# Reading a Binding Interface: A Minibinder Against Cupin

The target was Cupin: MPTRARPDTPQALHLPRLAQGTPGEWVRLPGGNVQVVTLSGTLTGPATPGWLVCLTGEAVVDLPLNNFVRLRPGEGYHVTPEQPWTAFGTRDGTTLLLNAGESL

The starting minibinder was: NRLRRALIREGSAESPRLKREAARIHKAVGSDRAQEPFDDFFEGDRELFQEFMRAIRRAGGREREVAREYLRRLGEIFMEFVRRAERIARELAQ

The two are predicted to dock like this:
């Protein structure tokens, strides 16, 4: 390495790349209620309420009574434990972010 | 009614299965040209299941007939997606 960054240089995190290391497994971000996952097959949604947001790709979120929502990048859906959900990607590398939070 | 509940359970499982299969096919084609057929299938799936739920509650002894018709129509819209996706794949291979 011809040069290295100074120790206090701000560093951005590439969230889809972080999630790629463990497909199908949530990766929790430091200091908060945010976690990300790259979809691998069908993901069973956690019982955590919050905003589920698509970062890349496209996801189908299946809901009770055969309802569903499709999420494209930048789209979100408020998930709750009262509506158990599963998700799968319709494009390779689909990545979701869950921002855990209180119900409004 | 045990029969009604069993038929609803069976029908409720088929739609998610076909949605996942459609997604596999869509990925395999790998072209934005397949997006419209894919979207059409998802919209048709939603509408058809809603019709099924209304019909089976009113079946009055004809639950098996209602469920059979639902599954037949679901298969039809899925096969229409498959045919459109296959046409696109053939065109891309030329």
């Amino acid at each position: 390495m011809p040069t290295r960054a100074r120790p206090d240089t701000p560093q951005a995190l590439h969230l889809p790349r972080l999630a790629q290391g463990t497909p199908g497994e949530w990766v929790r971000l430091p200091g908060g209620n945010v976690q990300v996952v790259t979809l691998s097959g069908t993901l069973t949604g956690p019982a955590t309420p919050g905003w589920l947001v698509c970062l890349t790709g496209e996801a189908v979120v299946d809901l009770p009574l055969n309802n569903f929502v499709r999420l494209r990048p930048g789209e979100g859906y408020h998930v709750t434990p009262e509506q158990p959900w599963t998700a799968f990607g319709t494009r390779d590398g689909t990545t979701l972010l869950l921002n855990a939070g209180e119900s409004l | 009614n045990r029969l009604r509940r069993a038929l609803i359970r069976e029908g409720s499982a088929e739609s998610p299965r076909l949605k996942r299969e459609a997604a596999r096919i869509h990925k395999a084609v790998g072209s934005d040209r397949a997006q419209e057929p894919f979207d059409d299938f998802f919209e048709g799936d939603r509408e058809l299941f809603q019709e099924f739920m209304r019909a089976i509650r009113r079946a009055g002894g004809r639950e098996r007939e209602v469920a059979r018709e639902y599954l037949r129509r679901l298969g039809e819209i899925f096969m229409e997606f498959v045919r459109r996706a296959e046409r696109i794949a053939r065109e891309l291979a030329q």

All structures and binding outcomes described here came from computation rather than measurement.

## 1. Phe42→Ser

Phe42, on the binder's second helix, lay against target Val60, Phe68 and Arg70. For the binder carrying Phe42→Ser, predicted association was strongly disfavored relative to the starting design. No reliable bound structure emerged, probably because a small polar side chain could not cover this largely nonpolar patch. The start remained the working design.

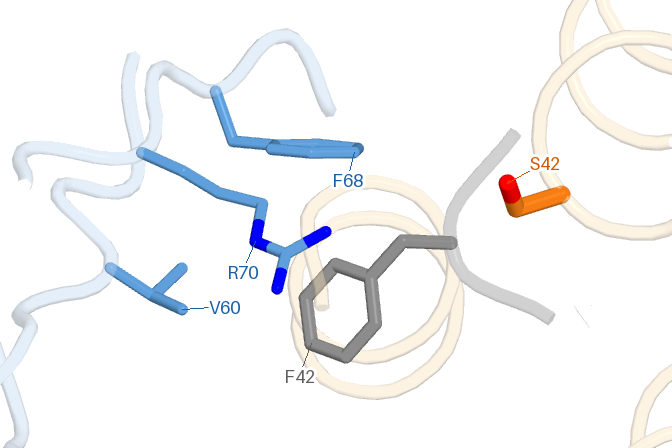
Phe42→Ser overlaid on the earlier pose near target Val60, Phe68 and Arg70, with the old side chain gray, the new one orange and target residues blue. In every panel, a dashed line is a polar contact in that particular model; the text follows the consensus of the predictions, so the two can differ.

## 2. Lys19→Thr

On the binder's first helix, Lys19 formed a salt bridge with target Asp62 and touched Phe68. The Lys19→Thr variant was predicted to bind far less avidly than the working design and was dropped. Its placement was uncertain, but short, neutral threonine presumably could neither reach the aspartate nor complement its charge.

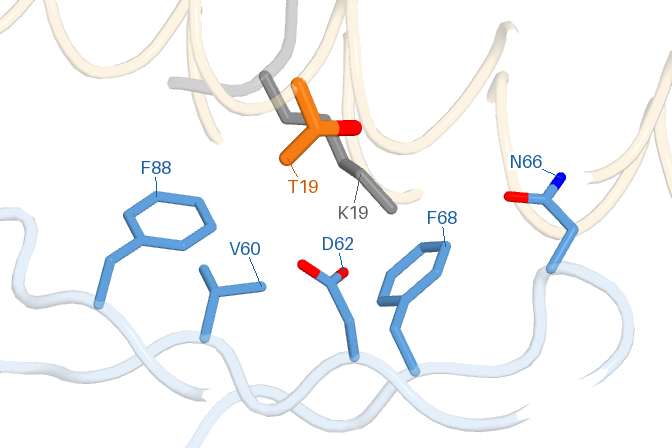
Lys19→Thr with target Asp62, Asn66 and Phe68.

## 3. Phe38→Tyr

Binder Phe38, in helix 2, rested against target Arg70 and Thr90. With Phe38→Tyr, modelled association seemed to deteriorate, so phenylalanine stayed. Tyrosine gained a hydrogen bond to target Glu58, but binder Lys27 lost its contacts with target Gly89, Thr90 and Arg91. Accommodating the hydroxyl may have shifted the binder, costing more than the new bond repaid.

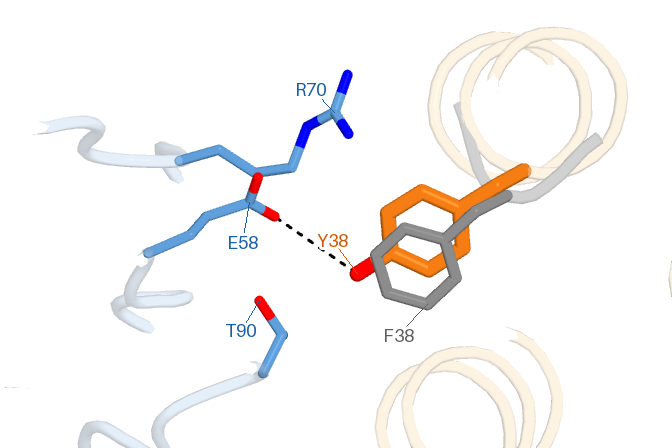
Phe38→Tyr beside target Glu58, Arg70 and Thr90.

## 4. Gln35→Trp

Gln35, in binder helix 2, hydrogen-bonded to target Arg91. Gln35→Trp probably left the binder holding much less tightly, according to the prediction, and was set aside. The variant could not be placed dependably. A bulky indole may have crowded this polar site, and it lacks the oxygen with which glutamine accepts hydrogen bonds.

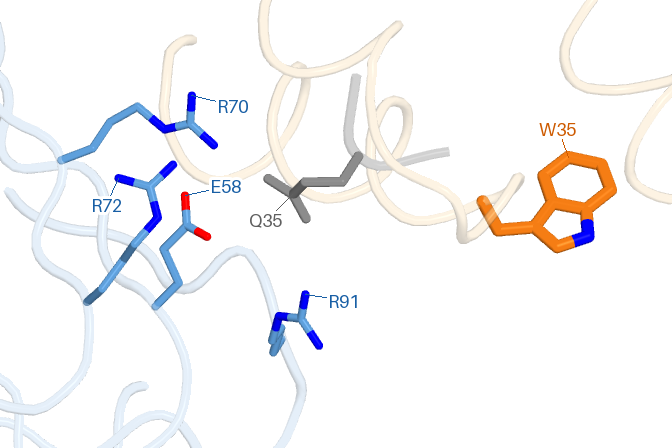
Gln35→Trp overlaid on the earlier pose near target Glu58 and Arg91.

## 5. Gln35→Glu and Phe49→Trp

This step changed two residues of binder helix 2: Gln35, bonded to target Arg91, and Phe49, which touched target Leu65 and Asn66. For the binder carrying Gln35→Glu and Phe49→Trp, computed association was heavily disfavored, and the pair was discarded. No trustworthy pose resulted. Glutamate might have been repelled by nearby target Glu58, but this step alone could not apportion the blame.

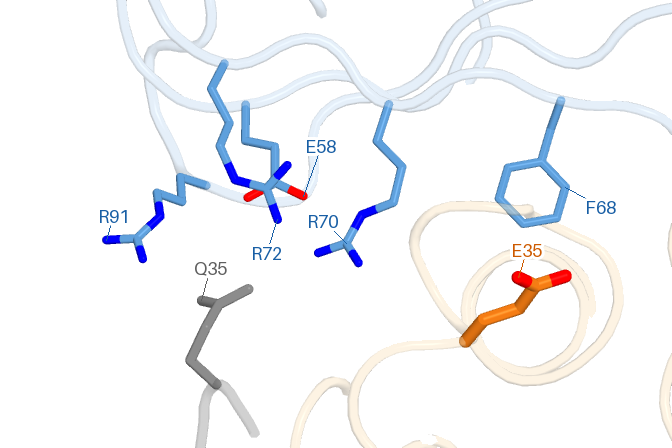
Gln35→Glu overlaid on the earlier pose near target Glu58, Arg70 and Arg91.

## 6. Arg46→Lys

Binder Arg46, in helix 2, lay against target Phe68 and hydrogen-bonded to its backbone. The Arg46→Lys variant was expected to bind far less avidly than the working design, so arginine stayed. The bound arrangement was unclear. Because both residues are positive, the loss suggested that arginine's reach and flat, hydrogen-bonding guanidinium group mattered beyond charge alone.

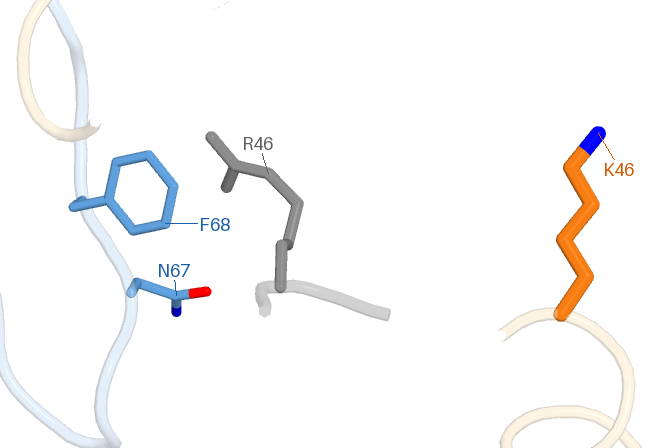
Arg46→Lys overlaid on the earlier pose near target Asn67 and Phe68.

## 7. Arg20→Ser

Arg20, in binder helix 1, leaned on target Phe88. With Arg20→Ser, predicted association seemed to deteriorate sharply, and the change was dropped. No convincing complex emerged. Arginine's long side chain can cover an aromatic ring, and serine was probably too short to do so.

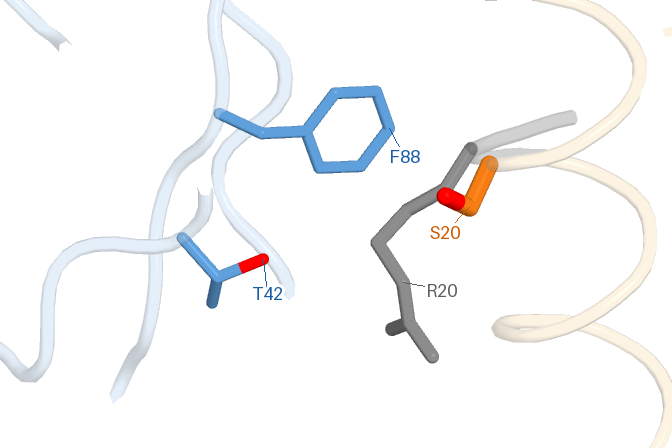
Arg20→Ser with target Thr42 and Phe88.

## 8. Phe38→Ser

This step returned to binder Phe38, next to target Arg70 and Thr90. In the model, Phe38→Ser probably left the binder attached much less tightly, and it was not kept. The variant had no well-defined position on the target. Losing the ring likely left a gap where nonpolar bulk was needed.

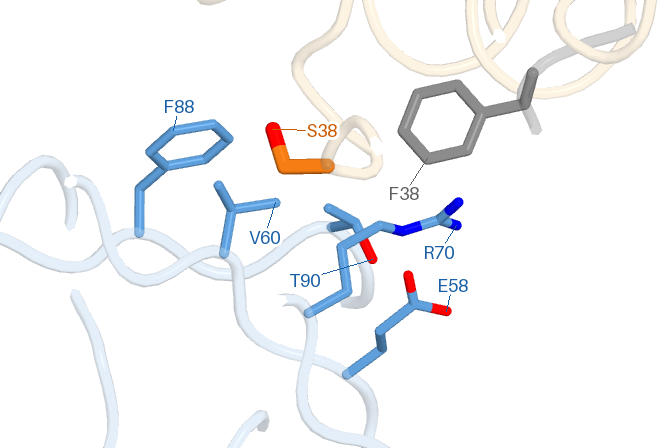
Phe38→Ser overlaid on the earlier pose near target Glu58, Arg70 and Thr90.

## 9. Ala23→Ser

Binder Ala23, in helix 1, nestled against target Phe88 and Thr90. For the binder carrying Ala23→Ser, predicted association was on par with the working design, which kept alanine. Serine still touched Phe88, though no longer Thr90. Its small size apparently fitted, while its hydroxyl brought no evident benefit.

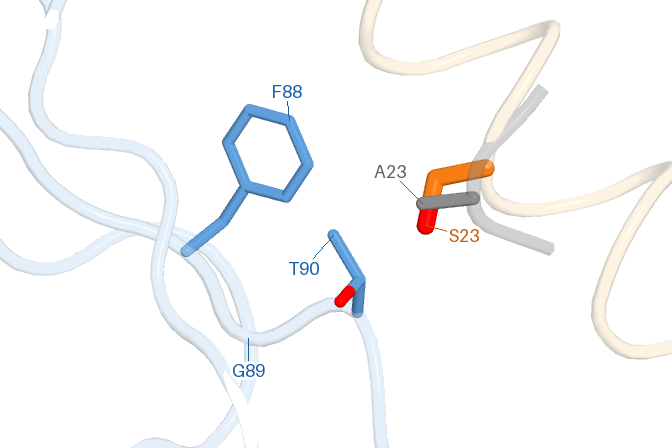
Ala23→Ser beside target Phe88, Gly89 and Thr90.

## 10. Lys19→Arg

Binder Lys19 still paired with target Asp62 and touched Phe68. The Lys19→Arg variant was predicted to bind more avidly and became the working design. Arginine preserved both interactions and added a hydrogen bond to target Asn66. Its branched, positive tip probably served neighboring partners at once, supplying the charge and reach that threonine had lacked.

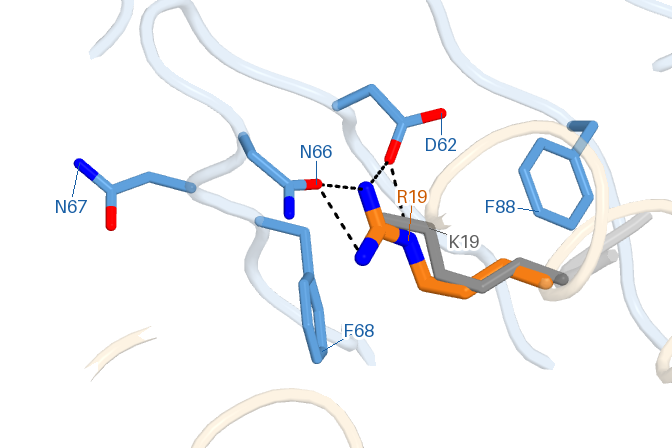
Lys19→Arg with target Asp62, Asn66 and Phe68.

## 11. Asp45→Pro

Asp45, in binder helix 2, only grazed target Phe68. With Asp45→Pro, computed association seemed to deteriorate severely, so aspartate stayed. No dependable pose was found. Proline lacks the backbone amide hydrogen that a helix relies on, so it may have distorted the segment presenting binder Phe42 and Arg46.

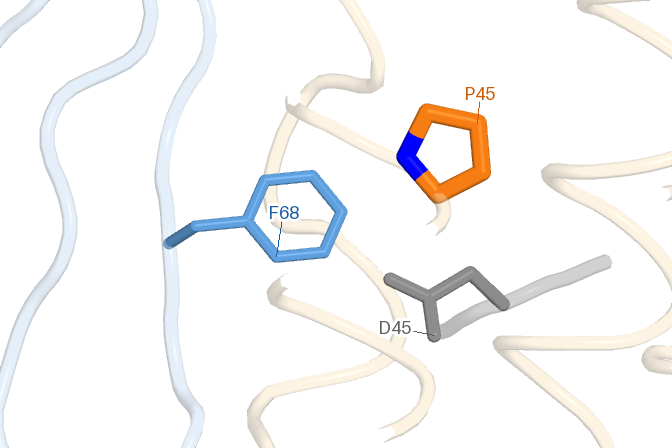
Asp45→Pro overlaid on the earlier pose near target Phe68.

## 12. Lys27→Arg and Phe49→Trp

Binder Lys27, in helix 1, hydrogen-bonded to the backbone of target Gly89 and touched Thr90 and Arg91, while binder Phe49 now rested on target Asn66. Together, Lys27→Arg and Phe49→Trp probably tightened binding, as modelled, and both were carried forward.

Arg27 retained lysine's contacts and added a salt bridge to target Asp92. Trp49 stayed against Asn66 and hydrogen-bonded to the backbone of target Leu65, which phenylalanine's ring cannot do. Either change could have supplied the gain. Tryptophan's acceptance here also made Gln35→Glu the likelier culprit in step 5.

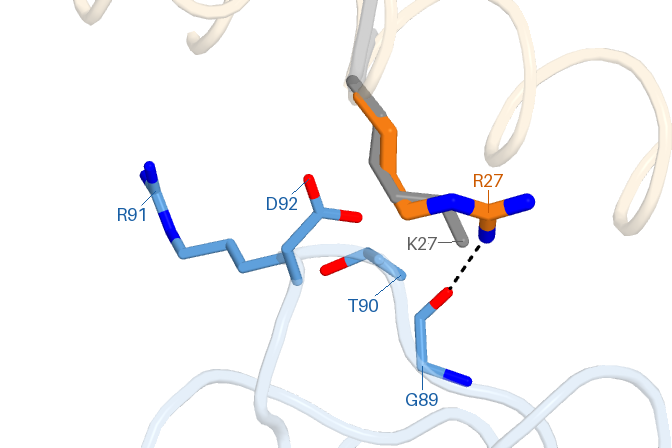
Lys27→Arg with target Gly89, Thr90, Arg91 and Asp92.

## 13. Phe42→Asp and Arg46→Tyr

Binder Phe42 covered target Val60, Phe68 and Arg70, while binder Arg46 touched Phe68 and bonded to its backbone. For the binder carrying Phe42→Asp and Arg46→Tyr, predicted association was strongly disfavored, and neither was kept. The complex was poorly defined. Burying a charge or losing arginine's backbone bond could each have been responsible, since both positions had already proved sensitive.

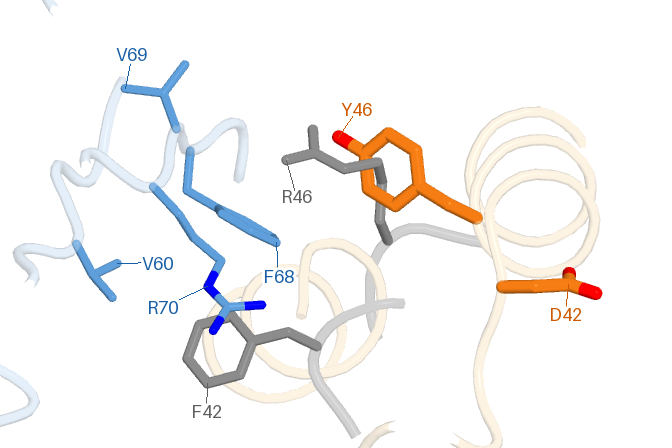
Phe42→Asp and Arg46→Tyr overlaid on the earlier pose near target Val60, Phe68 and Arg70.

## 14. Ser12→Ala

Ser12, in binder helix 1, just brushed target Asn66. The Ser12→Ala variant was expected to bind about as well as the working design and was not adopted. Alanine made the same glancing contact. Elsewhere, the salt bridge from binder Arg27 to target Asp92 disappeared, hinting that this bridge contributed little.

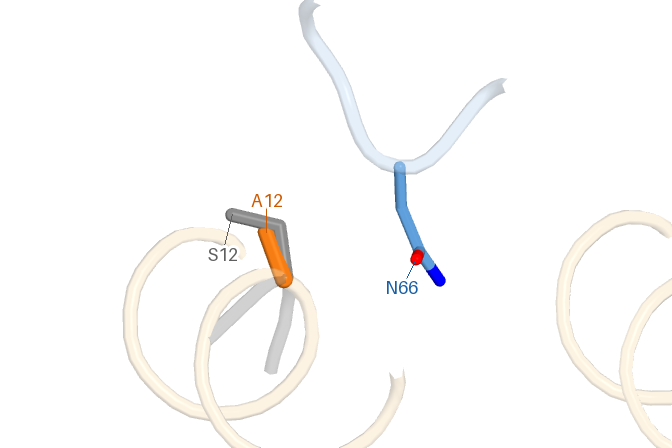
Ser12→Ala near target Asn66.

## 15. Trp49→Val

Binder Trp49 lay on target Asn66 and bonded to the Leu65 backbone. With Trp49→Val, modelled association seemed to deteriorate greatly, so tryptophan stayed. Valine still touched Asn66 but lost the hydrogen bond. The indole's donor group, its broad surface or both probably mattered, though this did not test tryptophan against phenylalanine.

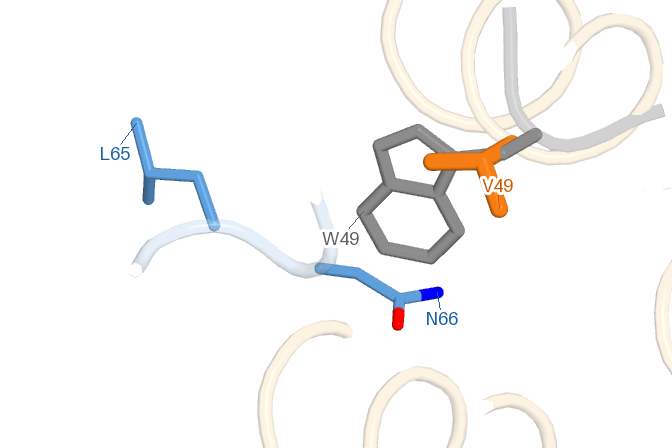
Trp49→Val beside target Leu65 and Asn66.

## 16. Arg9→Glu

Arg9, in binder helix 1, had no lasting contact with the target. By the prediction, Arg9→Glu probably left the binder holding about as tightly, and the working design stood. Glutamate found no steady partner either, so the charge reversal was presumably too remote to matter.

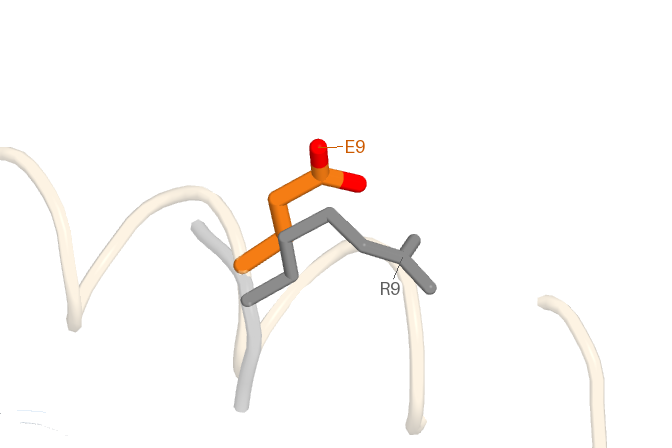
Arg9→Glu, with no target residue close enough to be drawn.

## 17. Phe38→Leu

Binder Phe38 still sat against target Arg70 and Thr90. For the binder carrying Phe38→Leu, computed association was favored over the working design, and the change was kept. Leucine retained the Thr90 contact, while binder Gln35 gained a hydrogen bond to target Glu58 and binder Phe42 reached target Thr90. A compact nonpolar side chain may have let its neighbors settle closer, whereas tyrosine was perhaps too large and serine too small and polar.

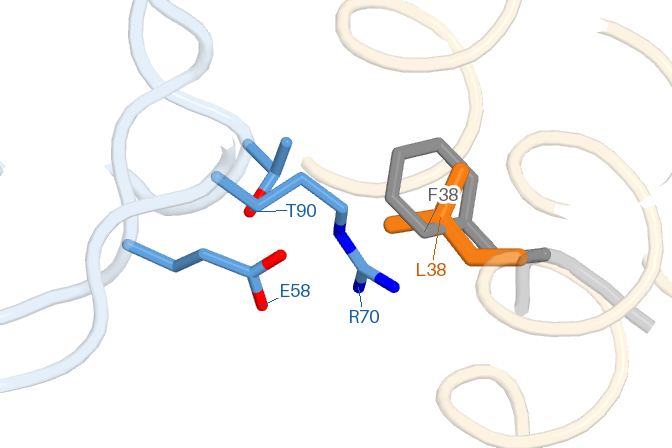
Phe38→Leu with target Glu58, Arg70 and Thr90.

## 18. Arg19→Glu

Binder Arg19 paired with target Asp62, hydrogen-bonded to Asn66 and touched Phe68. Arg19→Glu probably left binding far weaker, as computed, and arginine was retained. No credible pose emerged. A negative side chain facing Asp62 would likely have replaced attraction with repulsion.

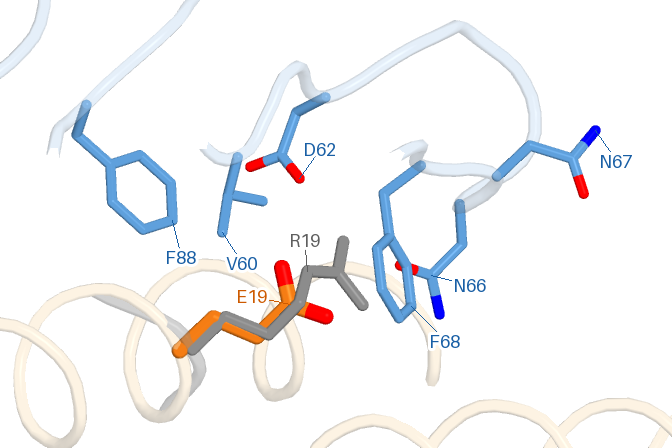
Arg19→Glu overlaid on the earlier pose near target Asp62, Asn66 and Phe68.

## What this target wants from a binder

The best design carried Lys19→Arg, Lys27→Arg, Phe38→Leu and Phe49→Trp. It had a confidently modelled interface and was predicted to bind far better than the start.

Its sequence was: NRLRRALIREGSAESPRLRREAARIHRAVGSDRAQEPLDDFFEGDRELWQEFMRAIRRAGGREREVAREYLRRLGEIFMEFVRRAERIARELAQ

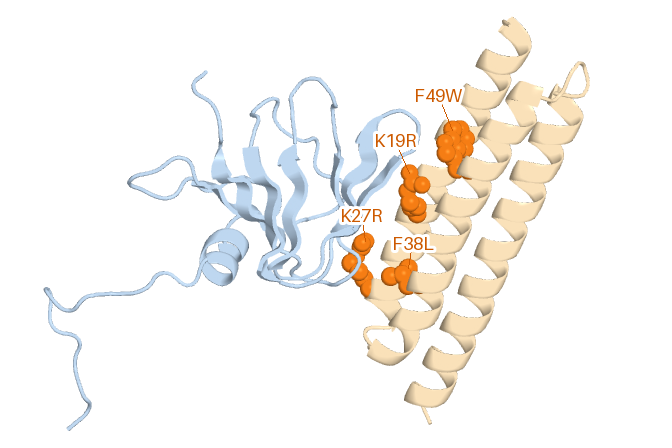
The final complex, with the target pale blue, the binder pale orange and side chains differing from the start as orange spheres.

The predictions favored a nonpolar center: binder Phe42 over target Val60, Phe68 and Arg70, and a medium-sized Leu38 against target Thr90. Facing target Phe88, they favored the long arginine at binder position 20 and accepted either alanine or serine at 23.

Around that center, they favored side chains with the reach and geometry for specific polar contacts. These were binder Arg19 for target Asp62 and Asn66, binder Gln35 for target Glu58 and Arg91, and binder Arg46 and Trp49 for the target backbone at Phe68 and Leu65, respectively. Binder Arg27 fitted the target loop from Gly89 to Asp92, although its own benefit was never isolated.

The predictions argued against shrinking the large contact residues to serine, threonine or valine, and against placing an acid opposite target Asp62. They also disfavored tryptophan at binder position 35, tyrosine at 38, proline at 45 and even lysine at 46. The changes tried at the peripheral binder positions 9 and 12 made little predicted difference.